Reading a nanobody interface with cytidine deaminase

The target is cytidine deaminase, an enzyme that converts cytidine to uridine, here from a bacterium of the Terrabacteria group.

Target sequence: MTQLSDTELLQAARDAATRAYAPYSSFPVGAALVSADGTLYTGCNVENAAYGEAICAERNAVTTMIAAGSPPRLSAVAVVGLKAAPCWPCGACRQVLREFHCERVIVEDPDGNPVSLAFDDLLPNSFGPDALEGK

The site is mostly loops, bordered by short stretches of helix and strand. The binder is a 118-residue nanobody with three variable loops, CDR1 to CDR3.

Starting binder: QVQLQESGGGLVQAGGSLRLSCAASGTSISNRLVGWYRQAPGKEREFVATIGIRGGAAYADSVKGRFTISRDNAKNTVYLQMNSLKPEDTAVYYCAVEDEDGRFFGYWGQGTQVTVSS

A model of the two together, with the target as the first chain:
């Protein structure tokens, strides 16, 4: 089993973005993630005239993973927006990724080079040092 | 109303250092991604660095190893330490904070000029 590089994940996300349904924003986004068993899944954003019904690329990739019968755990997600870089996941998509234990998010800089953050930098899920204050 | 104020720019010789500051008001930046961007004359604005909520950082390749982004949440401020400066680093530097929904960097400062002479 060959681990995919950050560049390979970004390419998969970019390819998925070309299939996005984004007529309202004109901002196609793609996502690629690797499940705990090493399988690659991709997704793209699917917009809706009723804005609250839009589905982000990351959620589309996660629902694809689950519908395929994958273990409900992922390690990393790559996200590519075709019109801007870097394209970090939005707040709602961070909550979706947190449910499945995302550890790292990979995006592109404007030249297409990988840049990444640990997921805890996008949505901290634990108490910080402040829980110890008062002593 | 969110406002961002950059400071610390100036003229410096190649090989020198500067530290930029971005002071935010009207919102706390402690739970937000914050970035630095720069724009040279006649060029598009380009990404420099992003700092995450727990202090992890991502950098453009052109600045890795020379620039360090940091934050001080108690002061609601983000910094960019720029070392080993080159003439190609000459630009207006902007800080940016993501919007409330984390969808994009929606809040921008007015910028501070950095000029690196050879």
């Amino acid at each position: 089993m060959t681990q995919l590089s950050d560049t390979e994940l970004l390419q998969a996300a970019r390819d998925a973005a070309t299939r996005a349904y984004a007529p309202y924003s004109s901002f196609p986004v793609g996502a690629a993630l690797v499940s705990a068993d090493g399988t690659l899944y991709t997704g793209c954003n699917v917009e809706n005239a009723a804005y609250g019904e839009a589905i982000c690329a990351e959620r589309n990739a996660v629902t694809t993973m689950i519908a395929a019968g994958s273990p409900p755990r992922l390690s990393a997600v790559a996200v590519v927006g075709l019109k801007a870089a870097p394209c970090w996941p939005c707040g709602a998509c961070r909550q979706v990724l947190r449910e499945f234990h995302c550890e790292r998010v990979i995006v592109e800089d404007p030249d297409g080079n990988p840049v990444s953050l640990a997921f805890d930098d996008l949505l901290p899920n634990s108490f910080g040092p402040d829980a110890l204050e008062g002593k | 109303q969110v406002q961002l104020q950059e400071s610390g720019g100036g003229l410096v010789q190649a090989g020198g250092s500067l530290r930029l500051s971005c002071a935010a008001s009207g919102t706390s930046i402690s739970n937000r991604l914050v970035g630095w961007y720069r724009q040279a004359p006649g060029k598009e604005r380009e990404f420099v660095a992003t700092i995450g909520i727990r202090g992890g950082a991502a950098y453009a390749d052109s600045v890795k190893g020379r620039f360090t982004i940091s934050r001080d949440n108690a002061k609601n401020t983000v910094y960019l330490q720029m070392n080993s400066l080159k003439p190609e680093d000459t630009a207006v530097y902007y800080c940016a904070v993501e919007d409330e929904d984390g969808r994009f960097f929606g809040y921008w400062g007015q910028g501070t000029q950095v000029t690196v002479s050879s």

Residues are numbered sequentially along each chain, not by an antibody scheme. Nothing here is measured: all structures and effects on binding are computed. Each mutant carries one mutation in the binder and is compared with the current lead, initially the starting design.

Mutant 1. G to S at position 102 changes a CDR3 glycine that only grazes the target between W88 and R94. Does it reduce predicted affinity?

Result: No, it raises it, and this mutant becomes the current lead. S102 makes no steady contact, but the binder's neighbouring R103 now rests against the target's V29 and W88. Serine may favor a loop shape that seats this arginine.

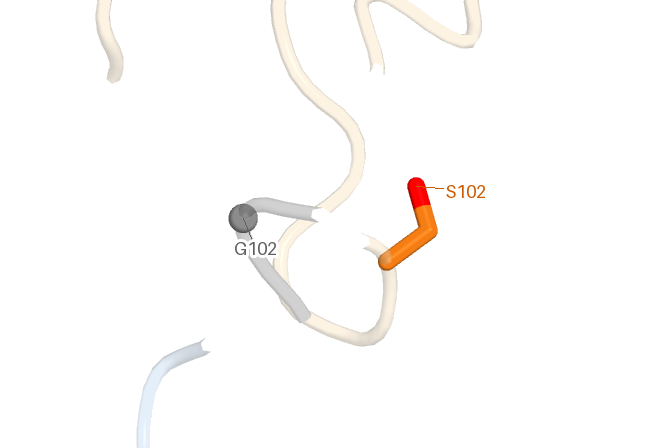
G to S at position 102, with the old binder laid onto the new pose and no target residue near enough to draw; close-ups show old side chains gray, new ones orange and target residues blue. The close-ups each come from a single predicted structure, whose polar contacts are dashed; the text goes by what most predictions agree on, which may be fewer bonds.

Mutant 2. F to N at position 104 replaces a CDR3 ring lying against the target's F27 and A84. Is this mutant predicted to bind worse than the current lead?

Result: Yes, worse. N104 only brushes the target's A84 and P86, and the binder's R103 loses a hydrogen bond to target W88. A small polar amide is probably a poor cover for this nonpolar patch.

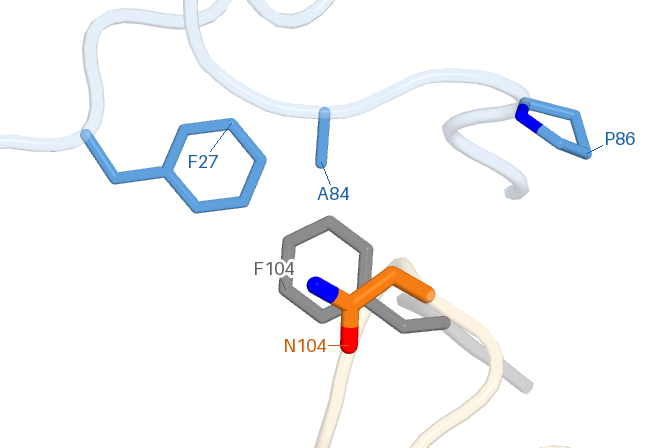
F to N at position 104, with target F27, A84 and P86.

Mutant 3. R to Y at position 54 alters a CDR2 arginine that lies along the target's D120 and D121 and hydrogen-bonds to the backbone of D120 and L123. Would the modelled complex be more or less stable?

Result: Much less stable. Y54 still packs here and keeps its backbone bond to target D121, but the other two bonds disappear. Arginine's positive charge and several hydrogen-bond donors likely suit this acidic stretch better.

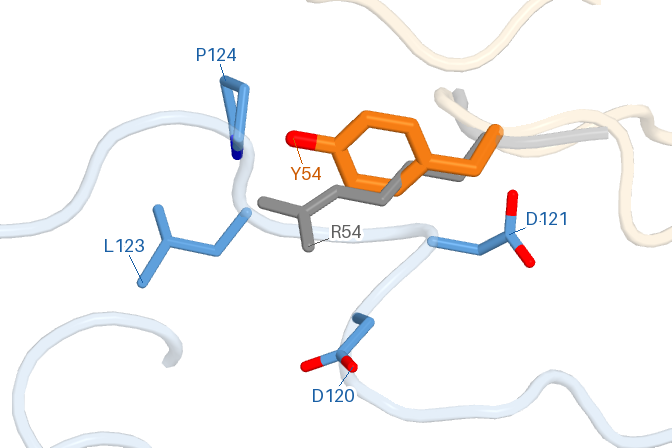
R to Y at position 54, with target D120, D121, L123 and P124.

Mutant 4. E to W at position 100 puts a large ring at a CDR3 position with no steady target contact. Which word fits the predicted binding, stronger or weaker?

Result: Weaker. W100 reaches the target's G91, R94 and P124, but the binder's R103 loses its backbone-to-backbone bond with target W88. The new contacts may come at the price of a displaced loop.

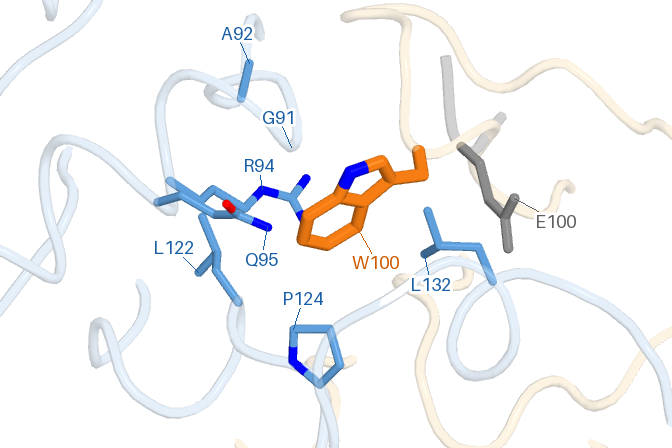
E to W at position 100, with target residues including G91, R94 and P124.

Mutant 5. G to D at position 106 adds an acid in CDR3, where the glycine has no lasting contact with the target. Is it worth making?

Result: Probably, yes. A gain in binding is predicted, and the mutation joins S102 in the current lead. D106 makes no steady contact either, so contacts do not explain the gain. A less flexible loop is one possibility.

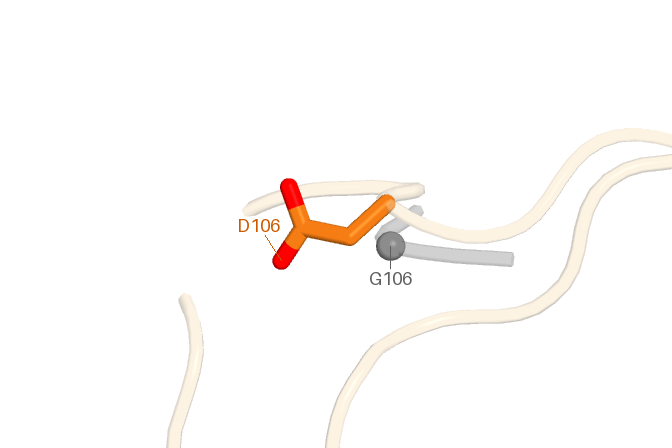
G to D at position 106, with no target residue near enough to draw.

Mutant 6. R to Y at position 103 replaces a CDR3 arginine that forms a salt bridge with the target's E58, hydrogen-bonds to the W88 backbone and packs against V29, C87, W88 and C90. Does it reduce predicted affinity?

Result: Yes, sharply. Y103 touches many target residues and hydrogen-bonds to A57 and E58, but the salt bridge and the bonds to W88 are gone. Filling this pocket apparently cannot make up for them.

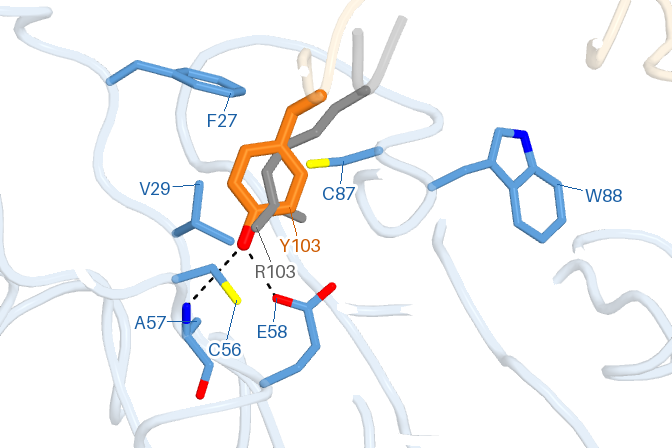
R to Y at position 103, with target residues including V29, A57, E58 and W88.

Mutant 7. D to G at position 101 removes a CDR3 side chain that just skims the target's C90 and G91. Is this mutant predicted to bind worse than the current lead?

Result: No, they are comparable, and D101 stays. G101 makes a backbone-to-backbone hydrogen bond with target G91. The aspartate side chain seems to contribute little, or the new bond offsets its loss.

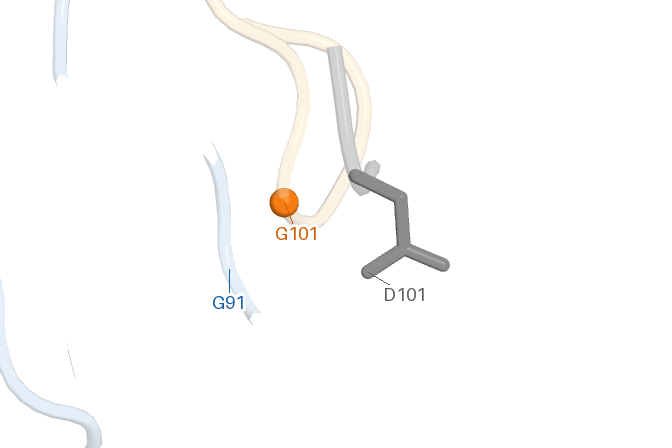
D to G at position 101, with target G91.

Mutant 8. E to D at position 98 shortens a CDR3 acid that forms a salt bridge with the target's R94. Would the modelled complex be more or less stable?

Result: Much less stable, although D98 keeps the bridge. The binder's E44 also comes near a like charge, target D111. The contacts hardly account for so large a loss; perhaps the shorter side chain holds its charge in an awkward place.

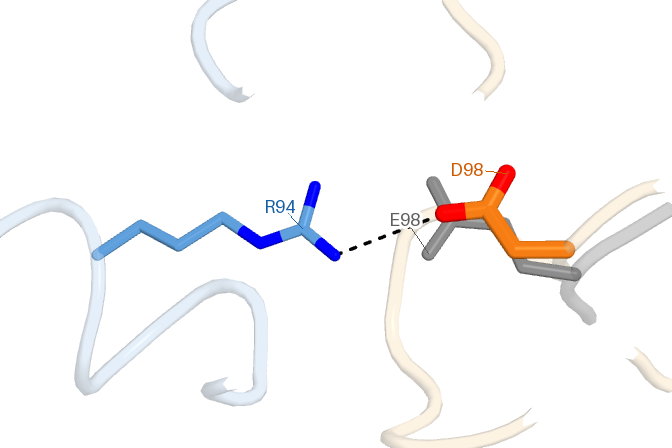
E to D at position 98, with target R94.

Mutant 9. L to F at position 33 enlarges a CDR1 residue resting on the target's W88. Is predicted binding stronger or weaker?

Result: Much weaker. F33 keeps that contact and adds target L117, but the binder's S30, N31 and R54 lose hydrogen bonds to target P124 and N125. The ring may push the neighbouring loops out of position.

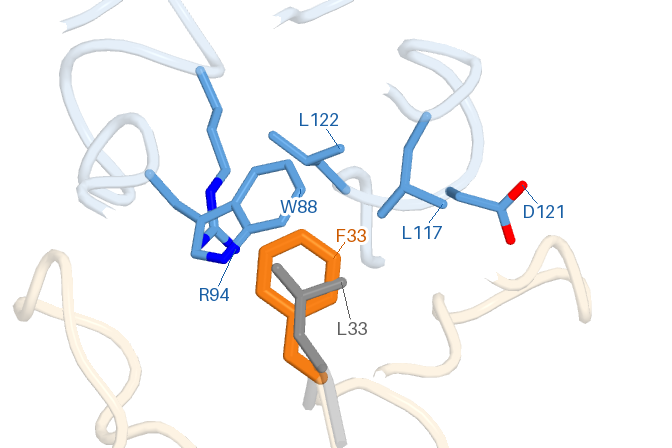
L to F at position 33, with target residues including W88 and L117.

Mutant 10. G to A at position 52 adds a methyl group in CDR2, where glycine lightly touches the target's L117 and D121. Is it worth making?

Result: Probably not; binding is predicted to fall steeply. A52 presses on both residues, while the binder's I53 and R54 rearrange their contacts with target D121. The loop seems to need glycine's small size or backbone freedom.

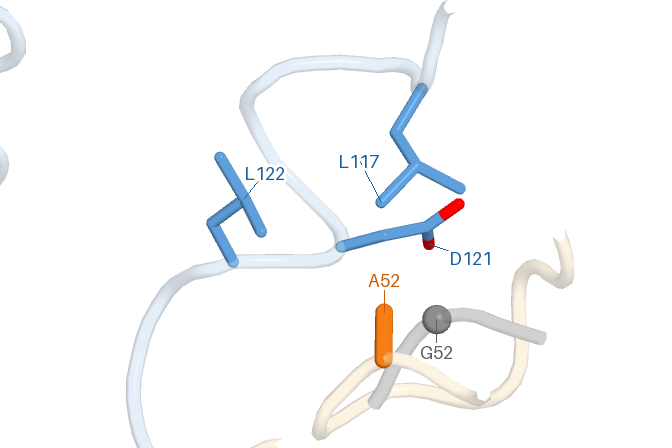
G to A at position 52, with target L117, D121 and L122.

Mutant 11. I to T at position 53 changes a CDR2 residue that lies along the target from D121 to P124, bonded backbone to backbone with D121. Does it reduce predicted affinity?

Result: No, it leaves it about the same, and I53 stays. T53 gives up packing on target L122 and P124 but adds hydrogen bonds to the backbone of D121 and L123. The trade appears even.

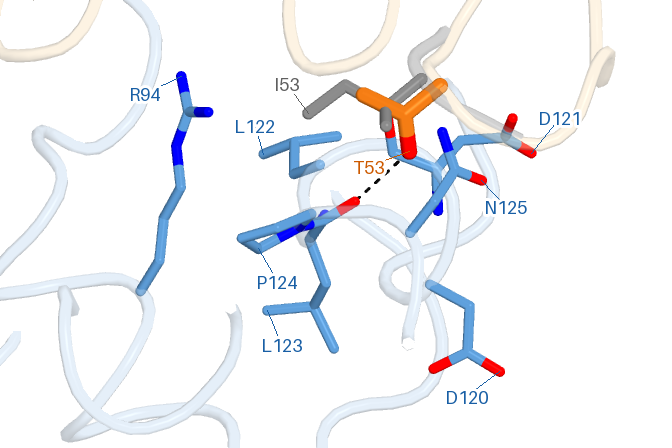
I to T at position 53, with target R94 and D120 through N125.

Mutant 12. G to F at position 52 puts an aromatic ring in place of the glycine beside the target's L117 and D121. Is this mutant predicted to bind worse than the current lead?

Result: Yes, far worse. F52 contacts the target's W88, L117, D121 and L122, but the binder's I53 no longer packs on D121, and its R54 approaches the target's positively charged R98. As with alanine, a side chain here seems to disturb CDR2.

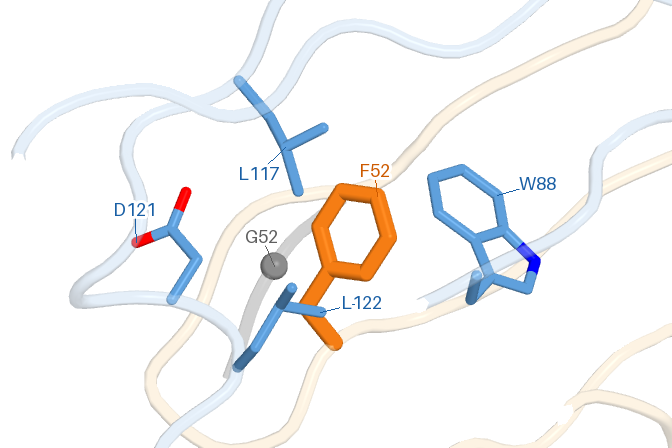
G to F at position 52, with target W88, L117, D121 and L122.

Mutant 13. R to K at position 103 keeps a positive charge where arginine engages the target's E58 and W88. Would the modelled complex be more or less stable?

Result: Much less stable. K103 retains the salt bridge to target E58 but loses the hydrogen bonds to W88 and the packing on W88 and C90. Tyrosine loses these too, which suggests that the pocket needs arginine's flat, multi-donor tip as well as its charge.

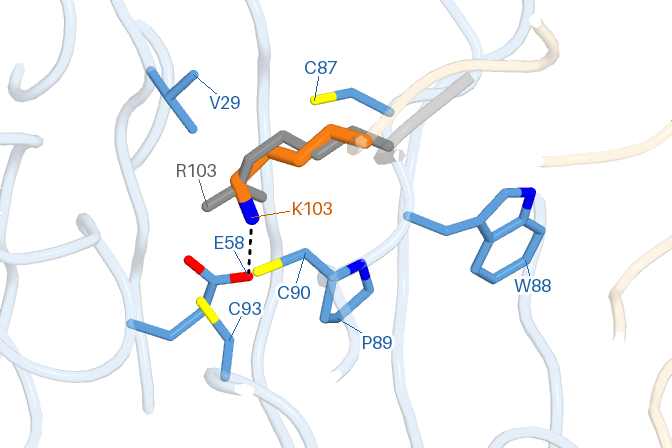
R to K at position 103, with target residues including V29, E58, W88 and C90.

Mutant 14. A to G at position 58 removes a CDR2 methyl group in faint contact with the target's V115, S116 and L117. Is predicted binding stronger or weaker?

Result: Weaker. G58 grazes the same residues, so local contacts explain little. The binder's R54 stops packing on target D121, perhaps because glycine loosens the strand supporting the loop.

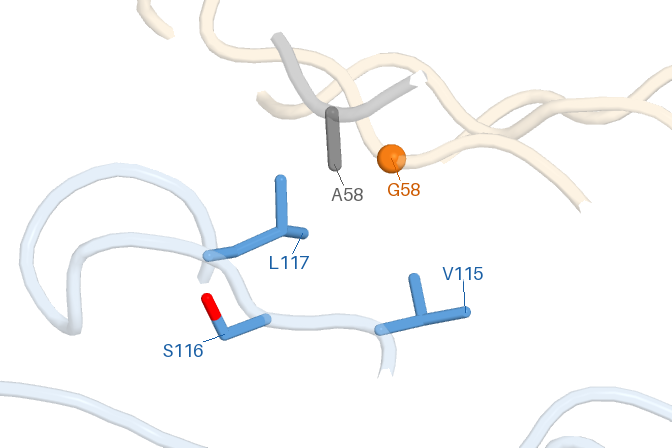
A to G at position 58, with target V115, S116 and L117.

Mutant 15. I to W at position 53 brings much more bulk to the residue lying along the target's D121 to P124. Is it worth making?

Result: Probably not; a large drop in binding is predicted. W53 touches the same residues, while the binder's S30 and N31 lose their hydrogen bonds to target N125. The ring may crowd CDR1 away.

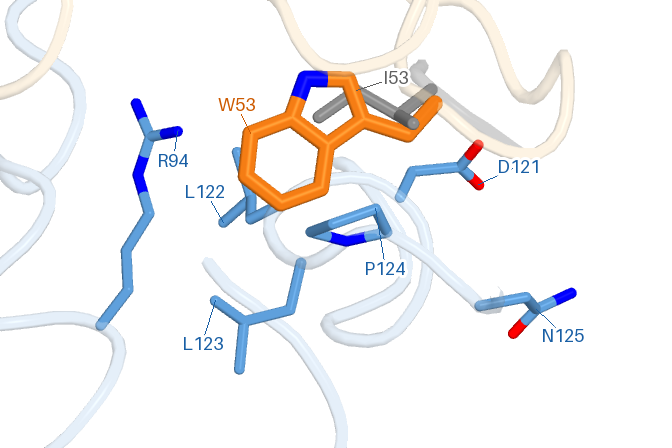
I to W at position 53, with target R94 and D121 through N125.

Mutant 16. I to L at position 53 keeps the size of the side chain against the target's D121 to P124 but moves its branch point. Does it reduce predicted affinity?

Result: Yes, it reduces it. L53 keeps the same partners, but hydrogen bonds from binder S30 to target N125 and from binder R54 to target P124 vanish. Isoleucine and threonine both branch next to the backbone, unlike leucine and tryptophan, so that shape may be what matters.

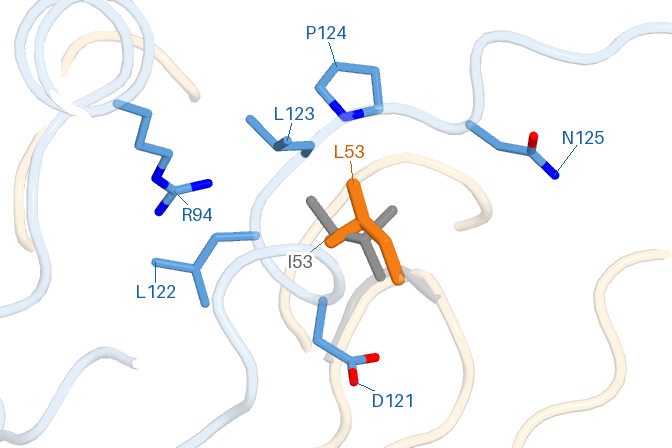
I to L at position 53, with target R94 and D121 through N125.

Mutant 17. T to N at position 50 changes a CDR2 residue in slight contact with the target's W88 and L117. Is this mutant predicted to bind worse than the current lead?

Result: Yes, far worse. N50 hydrogen-bonds to target W88, but the binder's Y37 and F47 shift their contacts on the target. One bond may not repay burying an amide on this largely nonpolar surface.

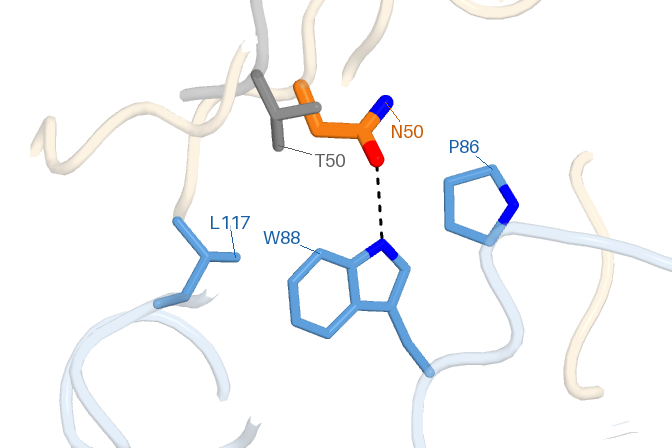
T to N at position 50, with target P86, W88 and L117.

Mutant 18. E to T at position 98 puts a small neutral residue in place of the acid paired with the target's R94. Would the modelled complex be more or less stable?

Result: More stable, and the mutation is kept. The salt bridge is gone and T98 only brushes target W88, but the binder's T50 settles against target W88 and L117, and its D101 bonds to the backbone of target G91. Since both acids form the bridge and fare worse than threonine, a charge here may cost more than it returns.

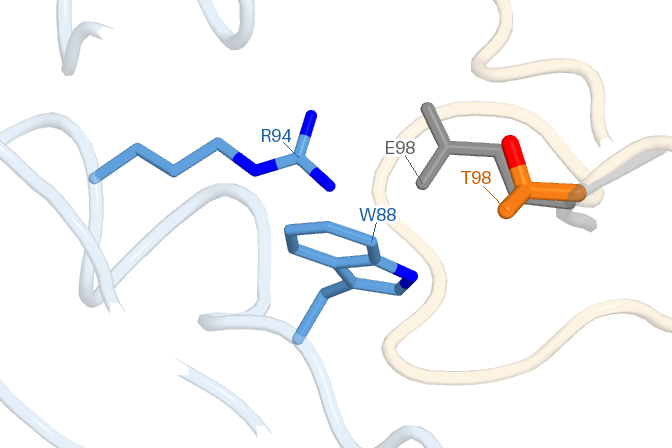
E to T at position 98, with target W88 and R94.

The best design overall carries G to S at position 102, G to D at position 106 and E to T at position 98. It is predicted to bind far better than the start, with a confidently modelled interface.

Final binder: QVQLQESGGGLVQAGGSLRLSCAASGTSISNRLVGWYRQAPGKEREFVATIGIRGGAAYADSVKGRFTISRDNAKNTVYLQMNSLKPEDTAVYYCAVTDEDSRFFDYWGQGTQVTVSS

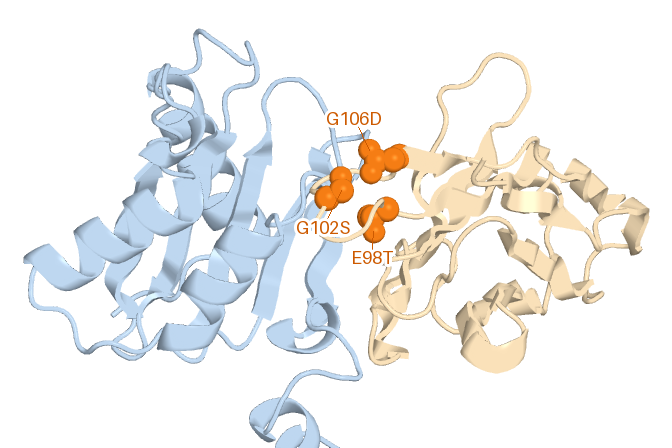
The whole final complex, with the target pale blue, the binder pale orange and side chains that differ from the start as orange spheres.

What does this target want from a binder? In CDR3, the predictions favor arginine at 103, reaching the target's E58 and W88 backbone, and phenylalanine at 104 over target F27 and A84. Around them they favor serine at 102, aspartate at 106 and neutral threonine at 98, all of which probably help indirectly.

In CDR2, they favor glycine at 52, isoleucine or threonine at 53 and arginine at 54, holding the loop along the target's D120 to P124. Leucine at binder position 33 and threonine at 50 suit target W88, and alanine is preferred to glycine at 58.

The predictions argue against added bulk at binder positions 33, 52, 53 and 100, amides at 50 and 104, and an acid at 98. An extra contact seems to be worth little when it unsettles the hydrogen bonds these loops make to the target's backbone.